The target is a CBS domain containing protein from Desulfocurvibacter africanus.

Target sequence: MLVDEAMTKKVLTVEPDTKLEALLSTYRHDEISRLVYVVDKKEGLLGIISSFDILTKLVGGTGLNKLLGRRTVFDIKDGIEQHKHLTAADLMITNYLSVAPYENVTRAMEIISQKRILALPVASDNKLRGEISRYSILRAIARAGMRLPLG

Starting minibinder sequence: DDSDDEFDDLYDDIRDEFRDDVRSEFPDDDAAIDAFDAAFDAFRDYFRDDFDFYPDSDQLYAELLFLLVLFVLRYSDR

Co-folded model of the target and the binder:
Amino acid sequence: MLVDEAMTKKVLTVEPDTKLEALLSTYRHDEISRLVYVVDKKEGLLGIISSFDILTKLVGGTGLNKLLGRRTVFDIKDGIEQHKHLTAADLMITNYLSVAPYENVTRAMEIISQKRILALPVASDNKLRGEISRYSILRAIARAGMRLPLG
Amino acid sequence: DDSDDEFDDLYDDIRDEFRDDVRSEFPDDDAAIDAFDAAFDAFRDYFRDDFDFYPDSDQLYAELLFLLVLFVLRYSDR
């Protein structure tokens, strides 16, 4: 099964100059833990943003240890206000992994498992094509009437 | 089964912690607590039924904290 057959084409995208509150408004109430893809006007993939990347900026200088160690109270509204000028370009990572549509889904599954990530961008010819996740692969297997190979 | 019971206990612990954050952000606002409880009950069903992996406690905590941030933003803007 190719990545092209298993990818989701509808993804969350923003331009690099998108401000924090507009970025937060892209999350639908029924779409939890989605990656947001930062694209240029030609749909060139510039970076990705996870919910964790946003949280890391909002929590401030104590960083990951407070987040993972059951943080003390922080003022969520003040955190958003203090960072309202951050853009998608400021929040994105650029050292992301990706897969091409012509690759086998086993390659995508290896990366997802080894890196403990939720999803991967699918890109070719310097353009974002979609997103592949374990969920999208399982859904594609079910639509094809195939048995799940996990055992 | 046993994994669902462990998930629900972890979820309840995190929700109870975050309810204190909602009381701090919206003091004396019982409607905010009711809205929070309703939203987080809906998020529980999502993570139990639709999530591809059983998340570990650190991953679940981070995801729910992000949803708390979204809740506070949206409730403030209603």
């Amino acid at each position: 099964m190719l990545v092209d057959e298993a990818m989701t084409k509808k993804v969350l995208t923003v331009e690099p100059d998108t401000k924090l509150e507009a970025l937060l408004s892209t999350y639908r109430h029924d779409e939890i833990s989605r990656l947001v893809y930062v694209v240029d006007k030609k749909e060139g993939l510039l970076g990705i943003i996870s919910s964790f990347d946003i949280l890391t900026k909002l929590v401030g200088g104590t960083g990951l240890n407070k987040l993972l160690g059951r943080r003390t109270v922080f003022d969520i509204k003040d955190g958003i206000e203090q960072h309202k000028h951050l853009t998608a370009a400021d929040l994105m990572i650029t050292n992301y992994l990706s897969v091409a549509p012509y690759e086998n889904v086993t390659r995508a599954m290896e990366i997802i498992s080894q890196k403990r990530i939720l999803a991967l961008p699918v890109a070719s010819d310097n353009k974002l094509r979609g997103e592949i996740s374990r969920y999208s692969i399982l859904r594609a297997i079910a639509r094809a009437g195939m048995r799940l190979p996990l055992g | 089964d046993d994994s669902d019971d462990e998930f629900d206990d972890l979820y309840d612990d995190i929700r109870d912690e975050f309810r204190d954050d909602v009381r701090s952000e919206f003091p004396d606002d019982d409607a905010a607590i009711d809205a929070f409880d309703a939203a987080f009950d809906a998020f529980r069903d999502y993570f139990r039924d639709d999530f591809d992996f059983y998340p570990d406690s650190d991953q679940l905590y981070a995801e729910l904290l992000f949803l708390l941030v979204l809740f506070v933003l949206r409730y403030s803007d209603r």

Every structure and binding outcome that follows was computed by a model, and none was measured.

The first mutant, E17D+F51Y+F66A, compromised predicted affinity for the target. Phe66, on the binder's third helix, had nestled among the target's Leu24, Tyr27, Ser51, Ile54 and Leu55, whereas binder positions 17 and 51 had made no steady contact. The mutant could not be placed reliably on the target. Alanine would leave that largely hydrophobic pocket empty, which seems the likeliest cause. The starting design remained the current lead.

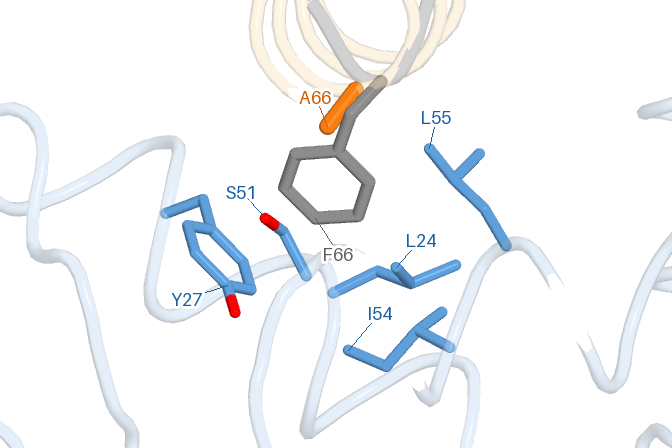
F66A is shown with the old side chain in gray, the new one in orange, and the target's Leu24, Tyr27, Ser51, Ile54 and Leu55 in blue. Dashes in these pictures mark polar contacts in a single prediction; only those that persist from model to model count as bonds in the text.

The E25Y+Q59I+E63N variant showed essentially unchanged predicted binding. On the binder's first helix, Tyr25 kept the glutamate's contact with target Lys77, and also lay against Ile76 and hydrogen-bonded to its backbone. On the third helix, position 59 merely grazed the target before and after, while Asn63 gave up the glutamate's contact with target Ser33. Gains and losses may have cancelled, and the changes were not kept.

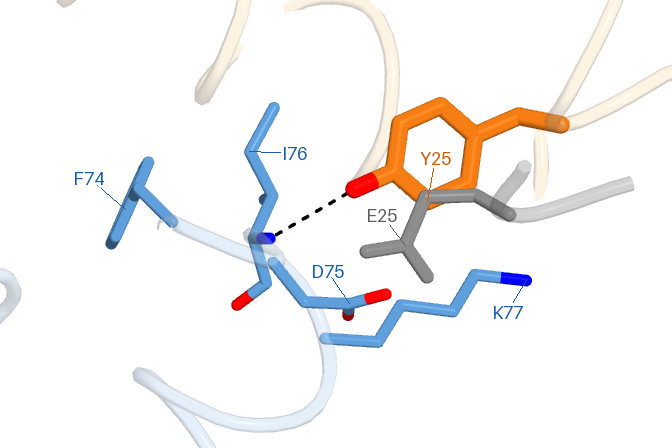
E25Y is shown with the target's Phe74, Asp75, Ile76 and Lys77.

Following F66Y+L67R, predicted binding to the target was reduced. No dependable model of the complex emerged. Tyrosine would bring a hydroxyl into the greasy pocket that held Phe66, and arginine would put a charge where the binder's Leu67 had rested on target Ile32. Either could be costly, since burying a polar group means stripping away its water.

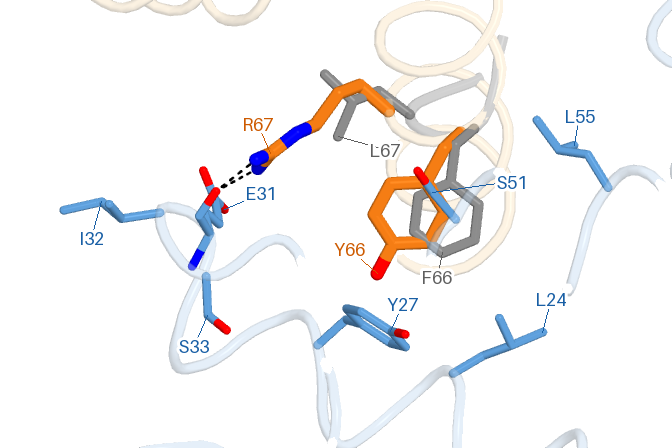
F66Y+L67R is shown with the target's Leu24, Tyr27, Ile32, Ser51 and Leu55.

In the D52P+Y61W+L67P variant, predicted recognition of the target was about equal to that of the current lead. None of the new side chains held a steady contact, and the binder shifted, taking its residues 43, 47 and 67 off target Ile32. Meanwhile, binder Asp49 reached target Tyr135, and binder Asp50 formed a salt bridge with target Arg34. These may have compensated, although proline usually disrupts a helix. The lead stayed as it was.

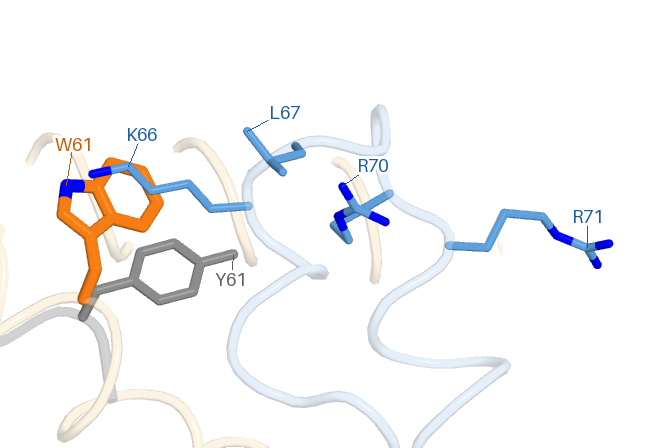
Y61W is shown with the target's Lys66, Leu67, Arg70 and Arg71.

The E63K+L68I+R74I mutation weakened predicted affinity. All three positions lay on the binder's third helix, where Glu63 had touched target Ser33, Leu68 had leaned on Ile76, and Arg74 had hydrogen-bonded to the backbone of Tyr27. The mutant's position on the target was uncertain, so we cannot assign blame. Still, an isoleucine side chain cannot donate that hydrogen bond, and lysine reversed a charge near a target surface rich in arginine.

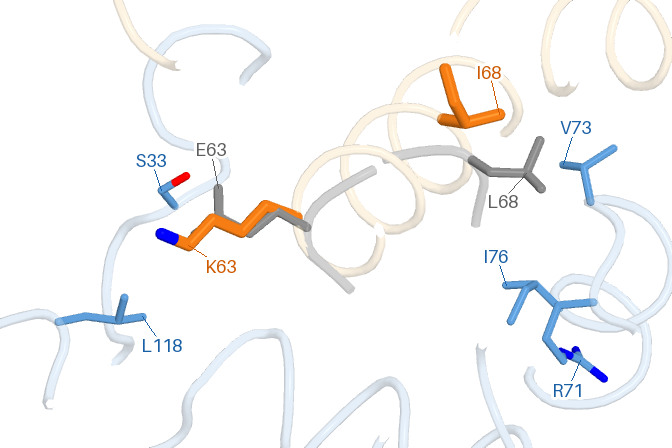
E63K+L68I is shown with the target's Ser33, Arg71, Val73, Ile76 and Leu118.

The F66V+L73F variant showed poorer predicted binding, and the model found no convincing arrangement for it. Valine is hydrophobic, but probably too short to fill the space Phe66 had occupied. The binder's Leu73 had fitted against target Leu24 and Ile80, where a rigid ring may have been too bulky.

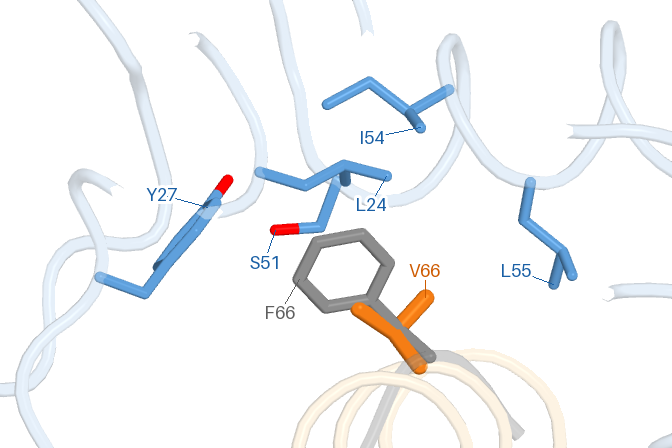
F66V is shown with the target's Leu24, Tyr27, Ser51, Ile54 and Leu55.

Following F26Y+F66Y, binding was predicted to fall. Again the complex could not be modelled with confidence. Phe26 sat in a binder loop with no lasting target contact, so suspicion falls mainly on Tyr66, this time with Leu67 intact. The pocket seems to suit a plain aromatic ring better than one with a hydroxyl.

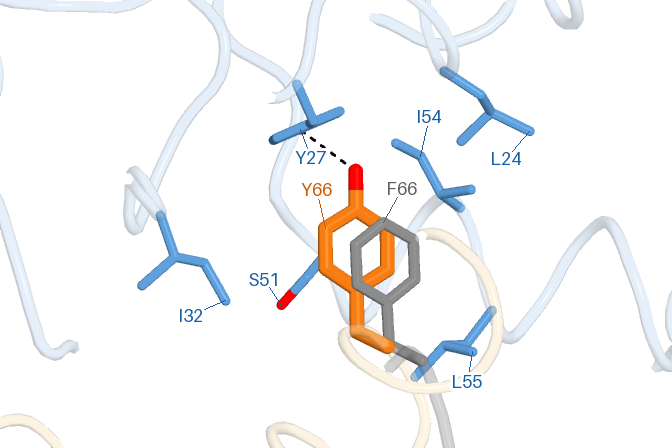
F66Y is shown with the target's Leu24, Tyr27, Ile32, Ser51, Ile54 and Leu55.

In the A62L+V72I variant, predicted recognition improved over the current lead. Ala62, one helical turn from the binder's Phe66, had only brushed target Phe52 and Leu55. Leucine reached farther, settling against target Phe52, Leu67 and Leu68. Ile72, by contrast, touched target Lys77 more lightly than valine had, and binder Tyr46 picked up target Arg34 and Tyr135. Covering more hydrophobic surface from position 62 is a plausible explanation, though neither change was tested alone. Both were carried forward in the new lead.

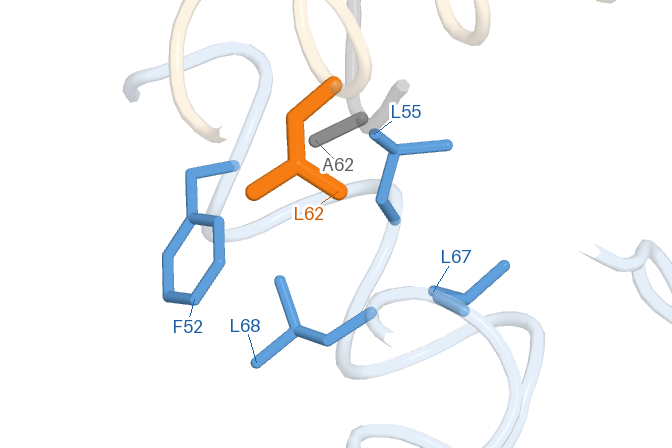
A62L is shown with the target's Phe52, Leu55, Leu67 and Leu68.

The F43R+S57E mutation lowered predicted affinity. Phe43, on the binder's second helix, had lain across the target loop at Asp30, Glu31 and Ile32. Arginine might seem a good partner for those acids, but it scarcely reached Glu31. Binder Tyr46 also lost target Arg34 and Tyr135, and binder Phe47 lost Ile32. Position 57 stayed clear of the target, so loosening along the second helix probably accounted for the decline.

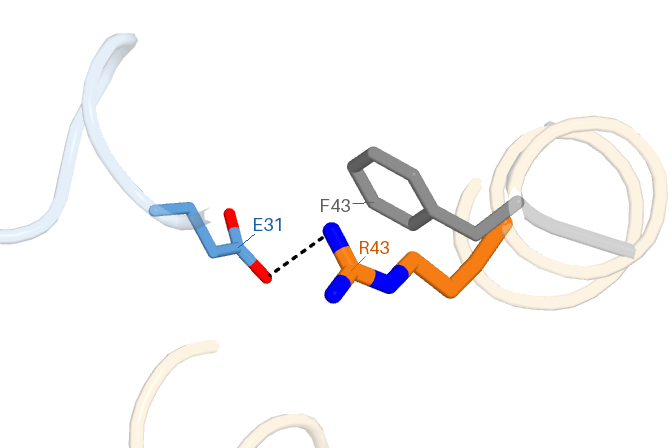
F43R is shown near the target's Glu31, with the old binder laid onto the new pose.

The Y46M+P55E+Y61W variant bound less well in the prediction. Binder Tyr46 had touched target Ile32, Arg34 and Tyr135, with a hydrogen bond to Arg34, and methionine kept only Ile32. Trp61 settled on target Arg70, while Glu55, in a binder loop, made no steady contact. Salt bridges from binder Asp56 to target Arg116 and from binder Glu63 to target Arg34 also disappeared. The lost polar contacts may have mattered, but we cannot pin the result on methionine.

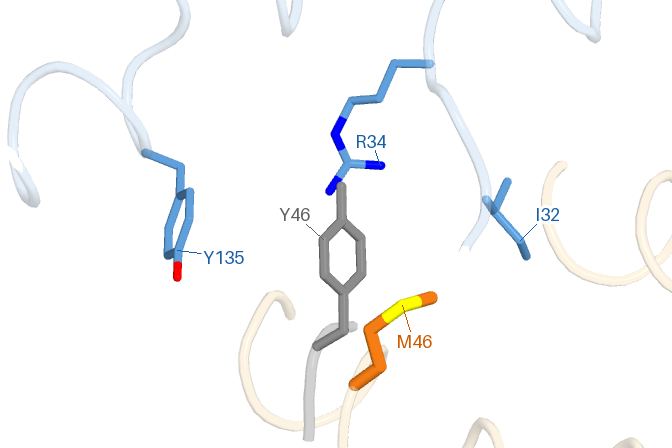
Y46M is shown with the target's Ile32, Arg34 and Tyr135.

Following D21R+F66H, predicted binding was sharply reduced, and no trustworthy placement was found. Histidine offered a ring at binder position 66, but a smaller, polar one, poorly matched to the pocket's leucines and isoleucine. Asp21 had no steady contact in the current lead, yet it had paired with target Arg71 in the starting design, so an arginine there may have added repulsion.

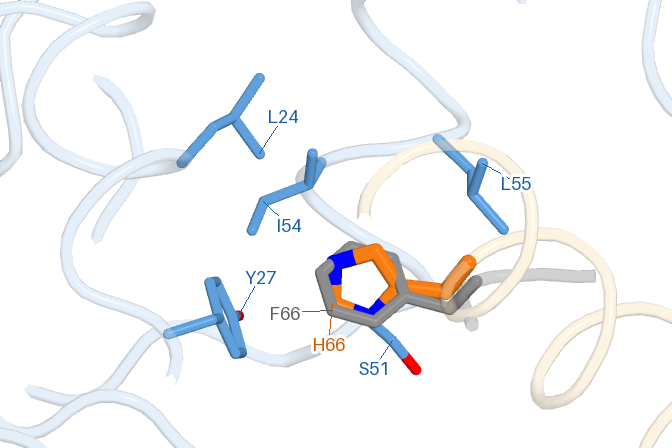
F66H is shown with the target's Leu24, Tyr27, Ser51, Ile54 and Leu55.

In the I14K+F43R variant, predicted recognition was poorer than in the current lead. Binder position 14 stayed off the interface. This time Arg43 did engage the target, touching Ile32 and hydrogen-bonding to Ser33, but the binder's Tyr46 let go of Ile32, Arg34 and Tyr135. Both mutants with Arg43 had thus cost Tyr46 contacts, which suggests that arginine unsettled the neighbouring turn of the helix.

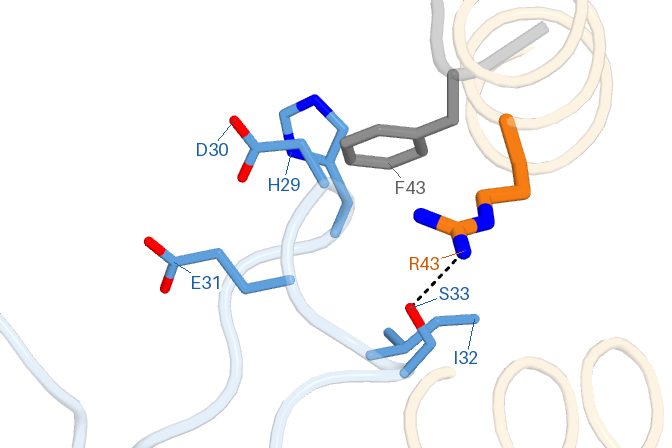
F43R is shown with the target loop from His29 to Ser33.

The Y46Q+Y61R mutation boosted predicted affinity. Gln46 surrendered the tyrosine's contacts with target Arg34 and Tyr135, but stayed on Ile32 and hydrogen-bonded to its backbone. On the third helix, Tyr61 had only skimmed the target, whereas Arg61 lay against target Leu68 and hydrogen-bonded to the backbone of Leu68 and Gly69. The binder's first helix gained contacts with target Arg70, Val73 and Lys77. Long polar side chains suit exposed backbone, which may explain the gain, and this mutant became the current lead.

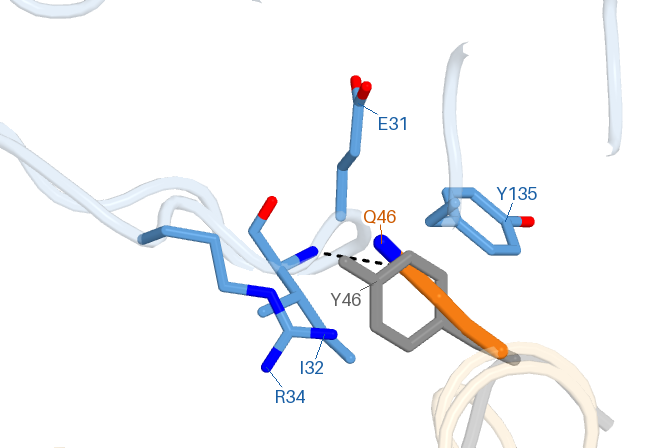
Y46Q is shown with the target's Glu31, Ile32, Arg34 and Tyr135.

The Q46M+F47E variant showed much poorer predicted binding. Binder Gln46 and Phe47 had both rested on target Ile32. In the shifted complex, Met46 touched target Asp30 instead, the backbone hydrogen bond was gone, and Glu47 found no steady partner. Trading a hydrophobic ring for a charge beside Ile32 and the acidic loop may have displaced the second helix.

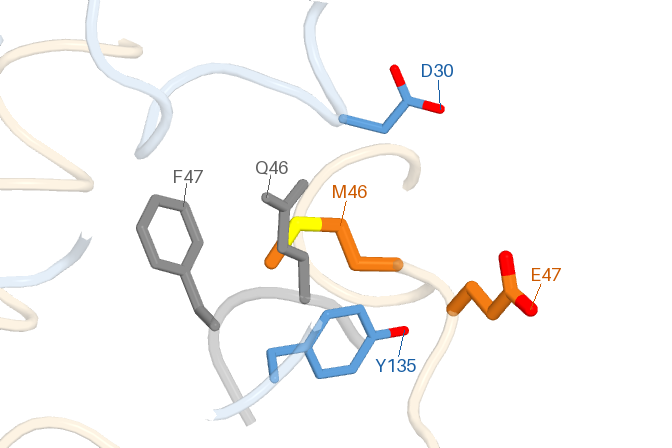
Q46M+F47E is shown with the target's Asp30 and Tyr135, the old binder being laid onto the new pose.

Following D56M+R61Y, predicted binding declined. Asp56, in a binder loop, had formed a salt bridge with target Arg116, which methionine could not replace. Restoring Tyr61 removed the arginine's hydrogen bonds to the target backbone at Leu68 and Gly69, and binder Asp21 lost its salt bridge with target Arg71. The result fits a useful role for Arg61, although the loss of Asp56 could also explain it.

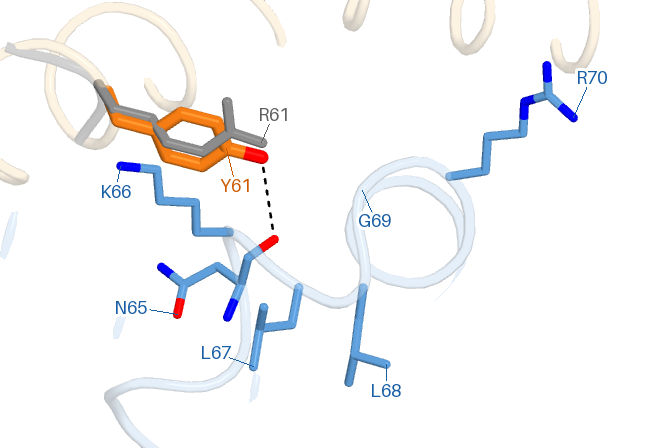
R61Y is shown with the target segment from Asn65 to Arg70.

In the F43I+Q46M+D49V variant, predicted recognition surpassed that of the current lead, and all three changes were kept. The binder shifted, and Ile43 only grazed target His29, giving up the phenylalanine's broad hold on that loop. Met46 lost the glutamine's hydrogen bond but spanned target Ile32, Arg34 and Tyr135. Asp49 had made no steady contact, whereas Val49 sat against target Arg134, Tyr135 and Leu138, with a backbone hydrogen bond to Arg134. Binder Asp52 gained a salt bridge to Arg134 as well. Methionine at 46 had appeared in weaker mutants, so its value probably depended on its neighbours, perhaps on Val49 seating the helix against this nonpolar patch.

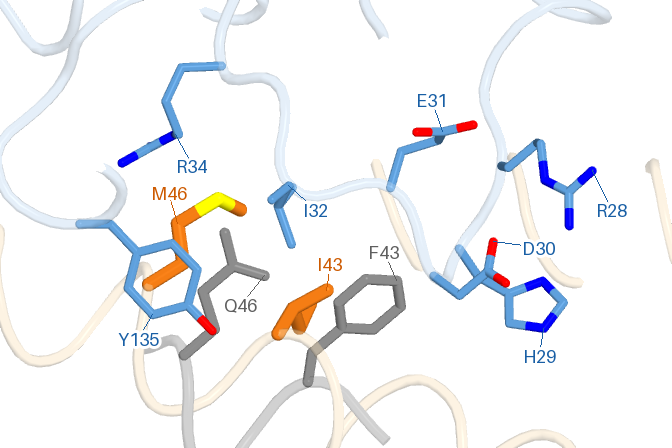
F43I+Q46M is shown with the target's His29, Asp30, Glu31, Ile32, Arg34 and Tyr135.

That mutant was the best design overall, differing from the start by F43I+Y46M+D49V+Y61R+A62L+V72I. Its predicted binding was far better than the starting design's, and its interface was modelled with confidence.

Final sequence: DDSDDEFDDLYDDIRDEFRDDVRSEFPDDDAAIDAFDAAFDAIRDMFRVDFDFYPDSDQLRLELLFLLVLFILRYSDR

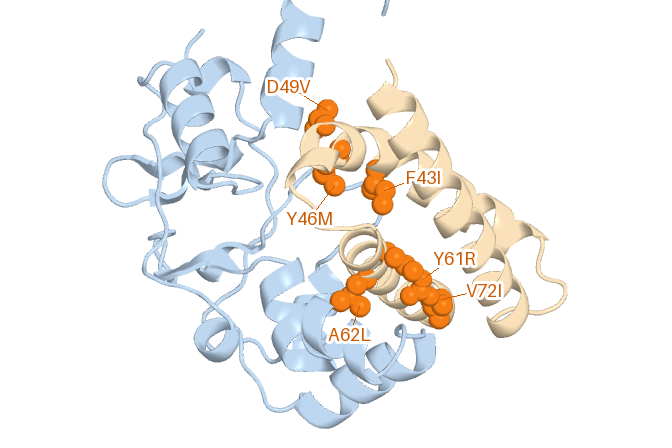
The final complex is shown with the target in pale blue, the binder in pale orange, and the side chains that differ from the start as orange spheres.

So what does this target want? The predictions favored a hydrophobic third helix built around Phe66, in the pocket lined by target Leu24, Tyr27, Ile54 and Leu55. Beside it, binder Leu62 finally lay on target Leu55 and Arg71, Leu70 on Leu24 and Tyr27, and Leu65, Leu68, Val69 and Ile72 around Val73. On the second helix, the best model used nonpolar Met46, Val49 and Phe53 to cover the target from Ile32 across to Leu118, Tyr135 and Leu138.

Around that core, the predictions favored acids facing the target's basic residues: Glu17 with Arg70, Glu25 with Lys77, Asp50 with Arg34 and Asp52 with Arg134. Binder Arg61 and Arg74 supplied hydrogen bonds to target backbone, although Arg61 ended up close to the like charge of target Arg70. The predictions disfavored mutants with a smaller or more polar residue at binder position 66, arginine at 43 or glutamate at 47. Since every change came with others, these preferences remain inferences, best supported at position 66.